A helical surface that mixes leucines, isoleucines and valines with lysines and glutamates sets a binder two tasks: it must cover the nonpolar side chains and also accommodate the charges beside them. The target here, the synthetic peptide design 2L4HC2_24, offered such a surface along two helices joined by a short loop.

Target sequence: GSHMGTDTDELLRLAKEQAELLKEIKKLVEEIARLVKEIQEDPSDELLKTLAELVRKLKELVEDMERSMKEQLYIIKKQKS

The starting design was a 78-residue minibinder that met this surface with two helices of its own.

Starting sequence: MSEEERSREERRRRLRELIEESLETQERALELAREISRIAGEAMESGEGSEELEEIERSIEEDKEEAEELIRELKRFL

Predicted starting complex, target first:
């Protein structure tokens, strides 16, 4: 294979990574919404701690997605110059 | 006010803070998803598209739309 195929494979890998991260983010948002509804019906410190953990995980996933996208943009801009 | 009423009020305040923090993070995720869609669209316009890339872009668009609806639902709890 050629060396140009290597960059194309990496761009596809990054796109897959971003799609998977967004899918995980969507599932986490669904879980957060269900937990918020549960807490409103019966507030407890334990459930609030769980919600805070989910929000922290959400932030980490979004940061990972941002990093993945920036890496992809770097490769694309390097290919065009 | 009683200690139990103060505690319940503090838990509700904490809940609201967590909802707001979650929404800010979700809005950031949507901004990123829009940028990812733009990048994929540019690749397809330049003739670099593939069937696998098209499936990936479709998956991203579907999840973005579903996340937008979930965000609207979550805002109702504010």
């Amino acid at each position: 294979g050629s060396h140009m195929g290597t960059d194309t494979d990496e761009l596809l890998r990054l796109a897959k990574e971003q799609a998977e991260l967004l899918k995980e983010i969507k599932k986490l948002v669904e879980e957060i919404a269900r937990l918020v509804k549960e807490i409103q019906e019966d507030p407890s410190d334990e459930l609030l701690k769980t919600l805070a953990e989910l929000v922290r995980k959400l932030k980490e996933l979004v940061e990972d997605m941002e990093r993945s996208m920036k890496e992809q943009l770097y490769i694309i801009k390097k290919q065009k110059s | 006010m009683s200690e139990e009423e103060r505690s319940r009020e503090e838990r509700r305040r904490r809940l609201r803070e967590l909802i707001e923090e979650s929404l800010e993070t979700q809005e950031r995720a949507l901004e990123l998803a829009r940028e990812i869609s733009r990048i994929a669209g540019e690749a397809m316009e330049s003739g670099e598209g593939s069937e696998e890339l098209e499936e990936i872009e479709r998956s991203i668009e579907e999840d973005k739309e579903e996340a937008e609806e979930l965000i609207r639902e979550l805002k109702r709890f504010l």

All structures described here were predicted, and every outcome rests on scoring those modelled interfaces, with nothing measured in the laboratory. Substitutions always refer to the binder.

The first variant was Leu15→Asn + Phe77→Tyr. Leu15, on the binder's first helix, had touched target Val36, Ile39, Gln40 and Leu48, while Phe77, on the second, lay against target Val36, Lys37 and Gln40. The variant ranked level with the start and was set aside. It docked differently, with Asn15 hydrogen-bonded to target Thr8 and Tyr77 near target Ile76, so the tie said little about either residue's fit at the original site.

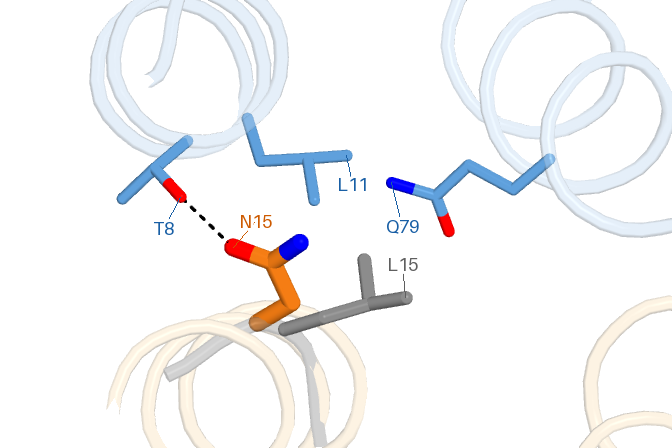
Leu15→Asn with the old binder laid onto the new pose, showing the old side chain in gray, the new one in orange, and target Thr8, Leu11 and Gln79 in blue. Dashes in these pictures mark polar contacts in a single prediction; the description keeps to bonds found in a majority of the models.

In Arg11→Lys + Ser22→Val, the arginine had rested on target Pro43, Ser44 and Leu48, and the serine had only grazed target Ile32, Val55 and Leu58. This pair ranked far higher and became the running best. Lys11 kept the same partners, while Val22 settled against target Ile32. Replacing a hydroxyl with nonpolar bulk probably suited that hydrophobic patch, although neither substitution was tested alone.

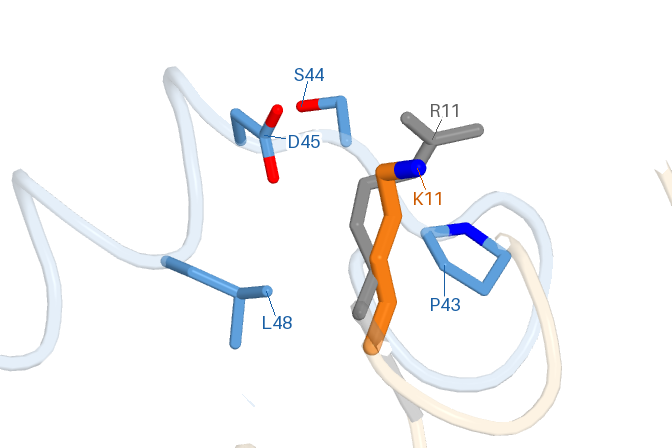
Arg11→Lys beside target Pro43, Ser44, Asp45 and Leu48.

Leu15→Gly + Leu70→Ile changed one leucine touching target Val36, Ile39 and Gln40, and another touching target Val29 and Glu30. The result ranked lower. Ile70 preserved its contacts, but Gly15 hardly reached the target. Glycine lacks a side chain and tends to destabilize helices, making it the likelier cause.

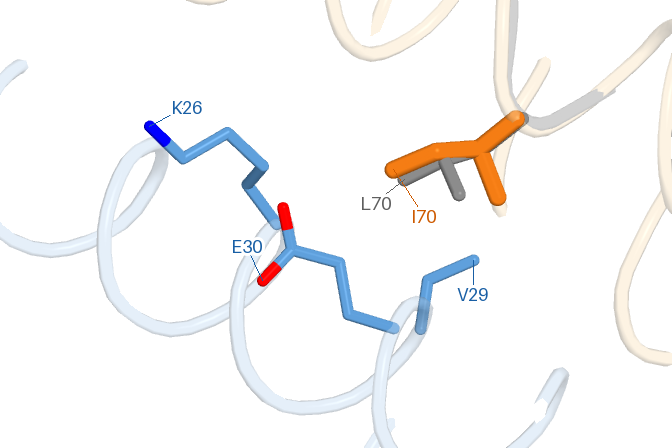
Leu70→Ile near target Lys26, Val29 and Glu30.

Next came Thr25→Lys + Leu32→Tyr + Leu74→Ile. On the target, Thr25 had contacted Leu58, Lys59 and Val62; Leu32 had covered Met65, Glu66 and Met69; and Leu74 had met Ala33 and Val36. The variant was predicted to bind far worse. In a shifted pose, Lys25 formed a salt bridge with target Glu63 but left Leu58 and Val62, Tyr32 lost target Met65, and Ile74 lost target Val36. The new ion pair apparently could not repay the disturbed packing.

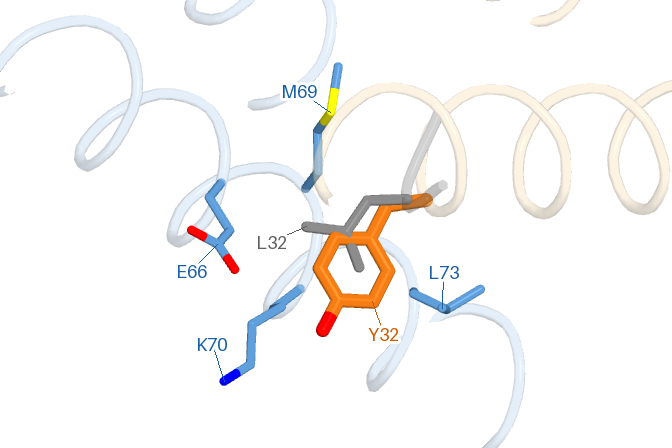
Leu32→Tyr among target Glu66, Met69, Lys70 and Leu73, with the old binder laid onto the new pose.

Leu18→Val + Ile39→Glu + Phe77→Asn altered widely separated sites. Leu18 had sat on target Leu51 and Ala52, binder Ile39 on target Met69, Gln72, Leu73 and Ile76, and Phe77 on target Val36, Lys37 and Gln40. The combination ranked far worse. Val18 retained only target Leu51, Asn77 only target Gln40, and Glu39 made little contact, suggesting a cumulative loss of nonpolar coverage.

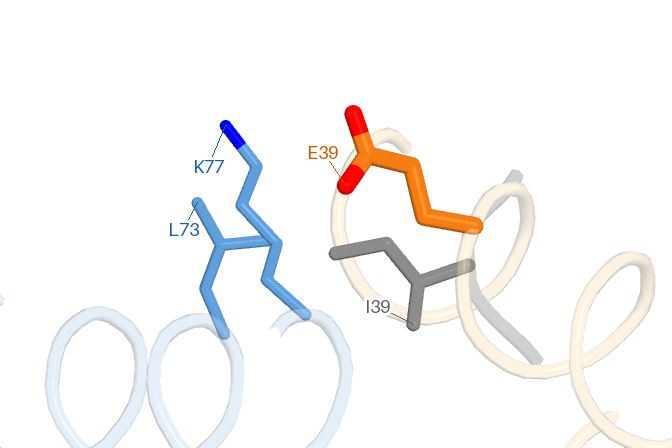
Ile39→Glu near target Leu73 and Lys77, with the old binder laid onto the new pose.

Before Arg8→Tyr + Leu15→Pro + Ile19→Val, Arg8 had touched target Pro43, and Leu15 and Ile19 had shared target Val36. This variant was far inferior by the score. Tyr8 found no lasting partner, Pro15 met target Ile39 and Leu48, and Val19 stayed on target Val36. Proline cannot donate a backbone hydrogen bond, so it plausibly strained the first helix.

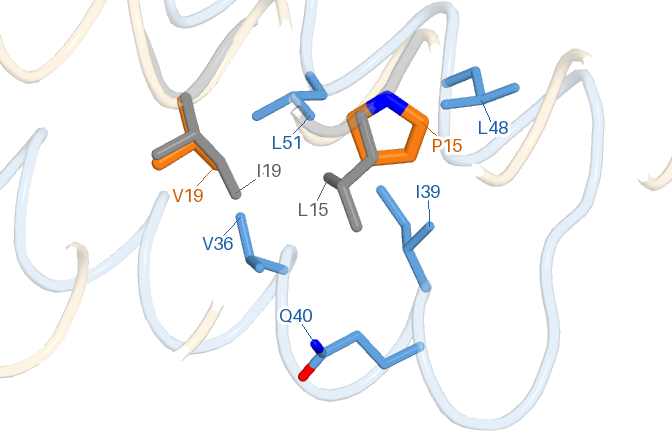
Leu15→Pro + Ile19→Val opposite target Val36, Ile39, Gln40 and Leu48.

Arg28→Lys + Phe77→Tyr replaced an arginine that lay on target Val62 and paired with Glu66, along with the ring over target Val36, Lys37 and Gln40. The change was predicted to be neutral and was not kept. Both new residues reproduced the old contacts, consistent with their conserved positive charge and aromatic character.

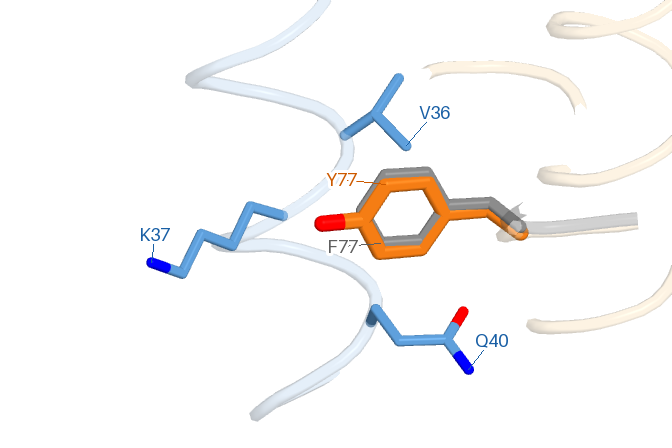
Phe77→Tyr beside target Val36, Lys37 and Gln40.

In Thr25→Ile + Glu66→Asp + Phe77→Tyr, the threonine had faced target Leu58, Lys59 and Val62. Binder Glu66 had paired with target Lys26 while lying close to the target's negatively charged Glu30, and Phe77 had occupied its patch around target Val36. The variant ranked higher, and all three substitutions entered the running best. Ile25 and Tyr77 kept their predecessors' neighbors, and Asp66 held the salt bridge without crowding target Glu30. Binder Glu21 and Val22 gained contact with target Val55, though Glu21 lost its bridge to target Lys59. A more hydrophobic residue at 25 and less repulsion at 66 may both have helped.

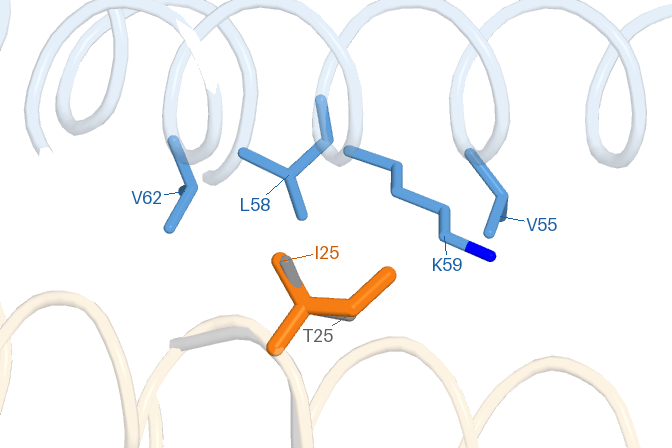
Thr25→Ile among target Val55, Leu58, Lys59 and Val62.

Glu35→Arg + Glu42→Met + Leu74→Arg followed. Glu35 had touched target Met69, Glu42 had brushed target Lys80, and Leu74 had rested on target Ala33 and Val36. The set was predicted to be strongly deleterious. The first two positions changed little in contact, but Arg74 left target Val36 and hydrogen-bonded to the backbone of target Val29. A long, charged side chain probably fitted this nonpolar patch poorly.

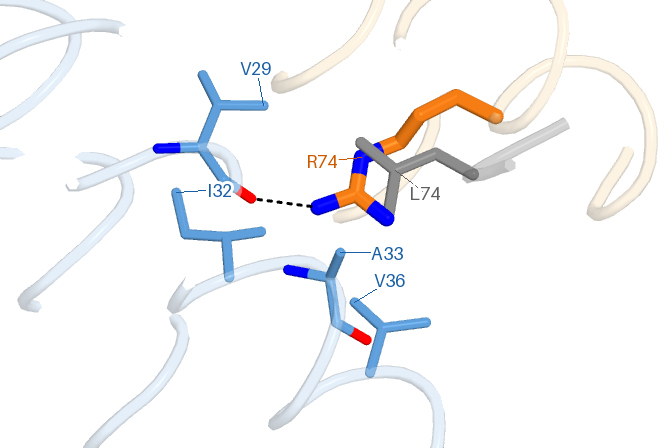
Leu74→Arg near target Val29, Ile32, Ala33 and Val36.

Arg28→Leu + Glu52→Asp + Asp66→Glu involved residues bridged to target Glu66, Lys16 and Lys26, respectively. It ranked worse than the running best. The first two salt bridges disappeared, and binder Glu66 kept the third but again approached target Glu30. Any of these electrostatic changes could have contributed.

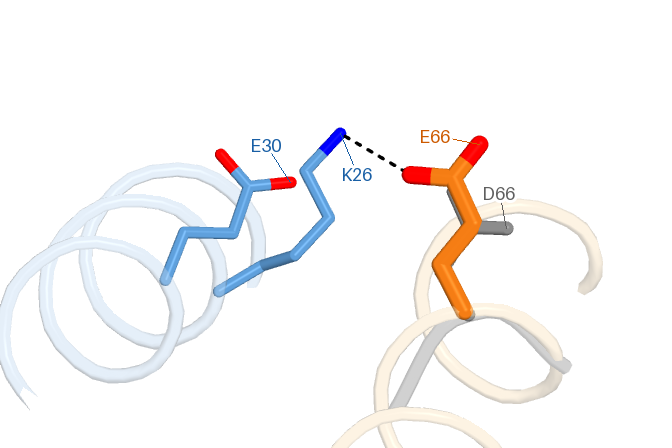
Asp66→Glu beside target Lys26 and Glu30.

With Ile19→Phe + Glu21→Leu + Leu74→His, the outgoing Ile19 and Leu74 had both contacted target Val36, and Glu21 had touched target Val55. The variant ranked far lower. No reliable binding arrangement emerged, so crowding by two new rings near target Val36 was only a conjecture.

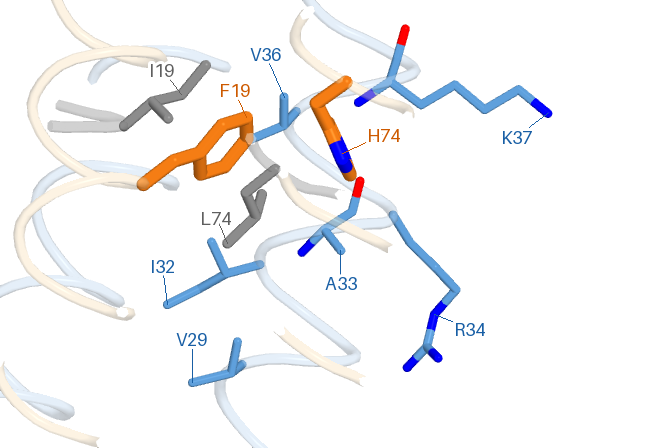
Leu74→His + Ile19→Phe laid onto the earlier design's pose, near target Ile32, Ala33, Val36 and Lys37.

Lys11→Leu + Glu21→Phe + Glu35→Val exchanged charged residues that had touched the target's Pro43 loop region, Val55 and Met69, respectively. Predicted binding was far worse. The binder could not be placed with confidence, leaving no contacts to explain the result, but added hydrophobicity evidently was not enough in itself.

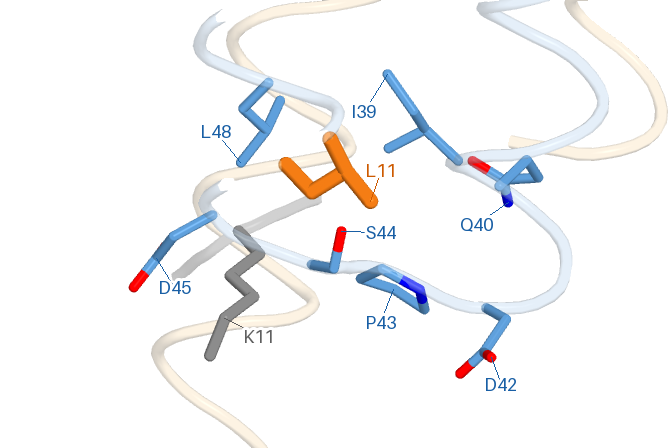
Lys11→Leu laid onto the earlier design's pose, near target Pro43, Ser44, Asp45 and Leu48.

In Arg14→Glu + Ile19→Val + Gln26→Phe, Arg14 had met target Leu48, Ile19 had met target Val36, and Gln26 had skimmed target Ile25 and Val29. The ranking was essentially unchanged, and the running best stood. Glu14 and Val19 kept those partners, while Phe26 spread over target Ile25, Lys26 and Val29. Contacts lost elsewhere along the first helix may have offset that gain.

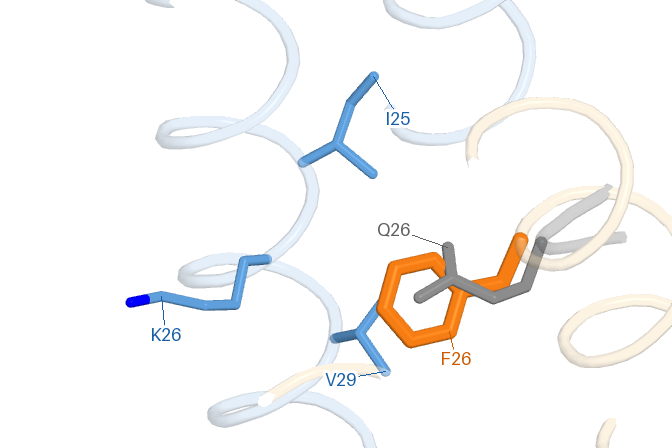
Gln26→Phe opposite target Ile25, Lys26 and Val29.

Glu21→Asp + Ile25→Arg + Leu74→Met changed residues lying, in turn, on target Val55, on target Leu58, Lys59 and Val62, and on target Ala33 and Val36. By the score it was far inferior. Its pose was too uncertain to interpret, though burying arginine's charge at position 25 would plausibly be costly.

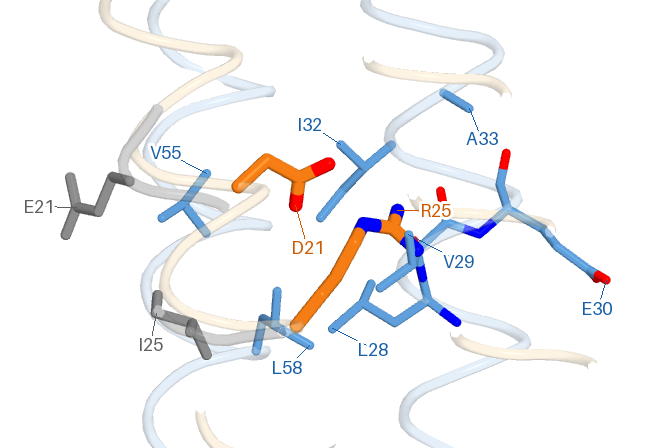
Ile25→Arg + Glu21→Asp laid onto the earlier design's pose, with target Val29, Ile32, Val55 and Leu58.

For Arg28→Val + Glu42→Phe + Glu73→Arg, the arginine had engaged target Val62 and Glu66, whereas the glutamates had scarcely reached target Lys80 and Ala33. This variant ranked lower. Val28 kept the nonpolar contact without the salt bridge, and neither Phe42 nor Arg73 gained a firm partner. As with Leu28, the missing positive charge was a likely cause.

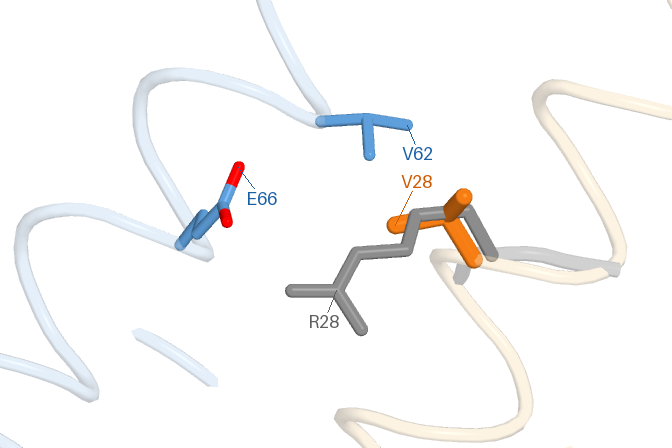
Arg28→Val beside target Val62 and Glu66.

Ser59→Glu + Glu73→Val + Leu74→Tyr replaced two residues in marginal contact with target Lys23 and Ala33, plus the leucine on target Ala33 and Val36. It was predicted to bind far worse. Glu59 and Val73 contributed little contact. Tyr74 hydrogen-bonded to the target backbone at Val29 and Ala33 but left Val36, and binder Arg8 and Arg12 lost contacts around the target's loop. The larger ring may have unseated that end of the binder.

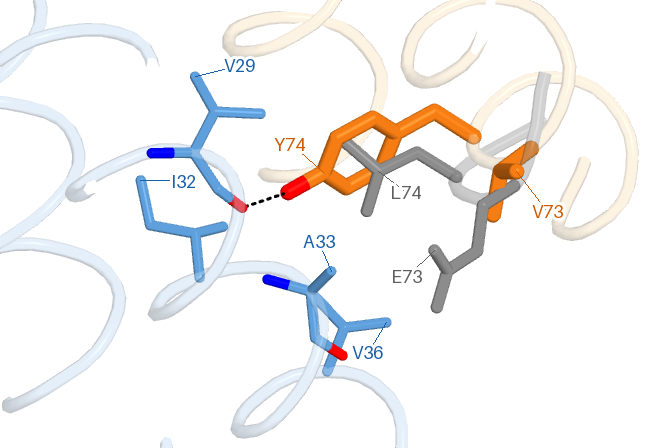
Leu74→Tyr + Glu73→Val near target Val29, Ile32, Ala33 and Val36.

In Ile25→Lys + Ile56→Val + Ile60→Leu, binder Ile25 had covered target Leu58, Lys59 and Val62, Ile56 had met target Ala15 and Lys16, and Ile60 had met target Ala19 and Leu22. The variant ranked far worse and yielded no trustworthy pose. Lysine was the most drastic chemical change and echoed the earlier charged residues at 25, but the two milder substitutions could not be cleared.

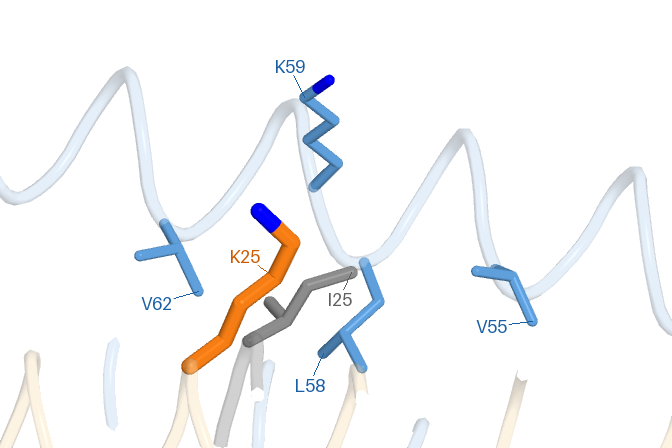
Ile25→Lys laid onto the earlier design's pose, among target Val55, Leu58, Lys59 and Val62.

The best design overall carried Arg11→Lys + Ser22→Val + Thr25→Ile + Glu66→Asp + Phe77→Tyr. It ranked far higher than the start, and its interface was predicted with confidence.

Final sequence: MSEEERSREEKRRRLRELIEEVLEIQERALELAREISRIAGEAMESGEGSEELEEIERSIEEDKEDAEELIRELKRYL

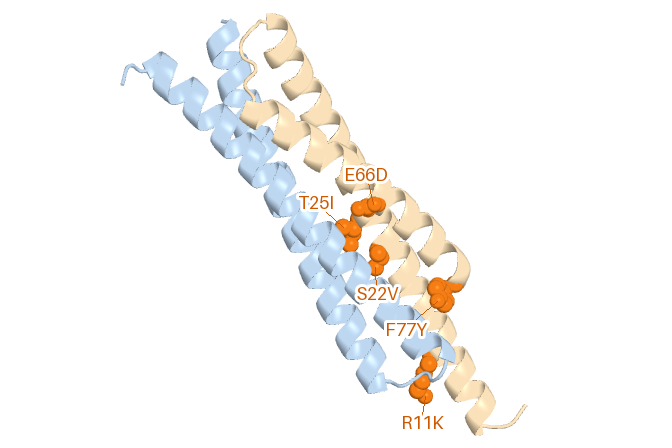
The final complex, with the target in pale blue, the binder in pale orange, and side chains that differ from the start as orange spheres.

For this target, the predictions favored a continuous strip of aliphatic side chains, although grouped substitutions make each positional preference an inference. Binder Val22 and Ile25 covered the central patch of target Ile32, Val55, Leu58 and Val62, and binder Leu15, Leu18, Leu32, Ile39 and Leu74 extended the strip. Either phenylalanine or tyrosine suited position 77. Along the edges, the models preferred complementary charges: arginine or lysine at 28 for target Glu66, glutamate at 52 for target Lys16, and the shorter aspartate at 66 to reach target Lys26 while avoiding Glu30.

The predictions argued against glycine or proline at binder position 15, positive charge at 25, loss of charge at 28, and wholesale exchange of charged edge residues for hydrophobic ones. They also favored leaving Leu74 alone, since every variant that replaced it, even with isoleucine or methionine, ranked far lower.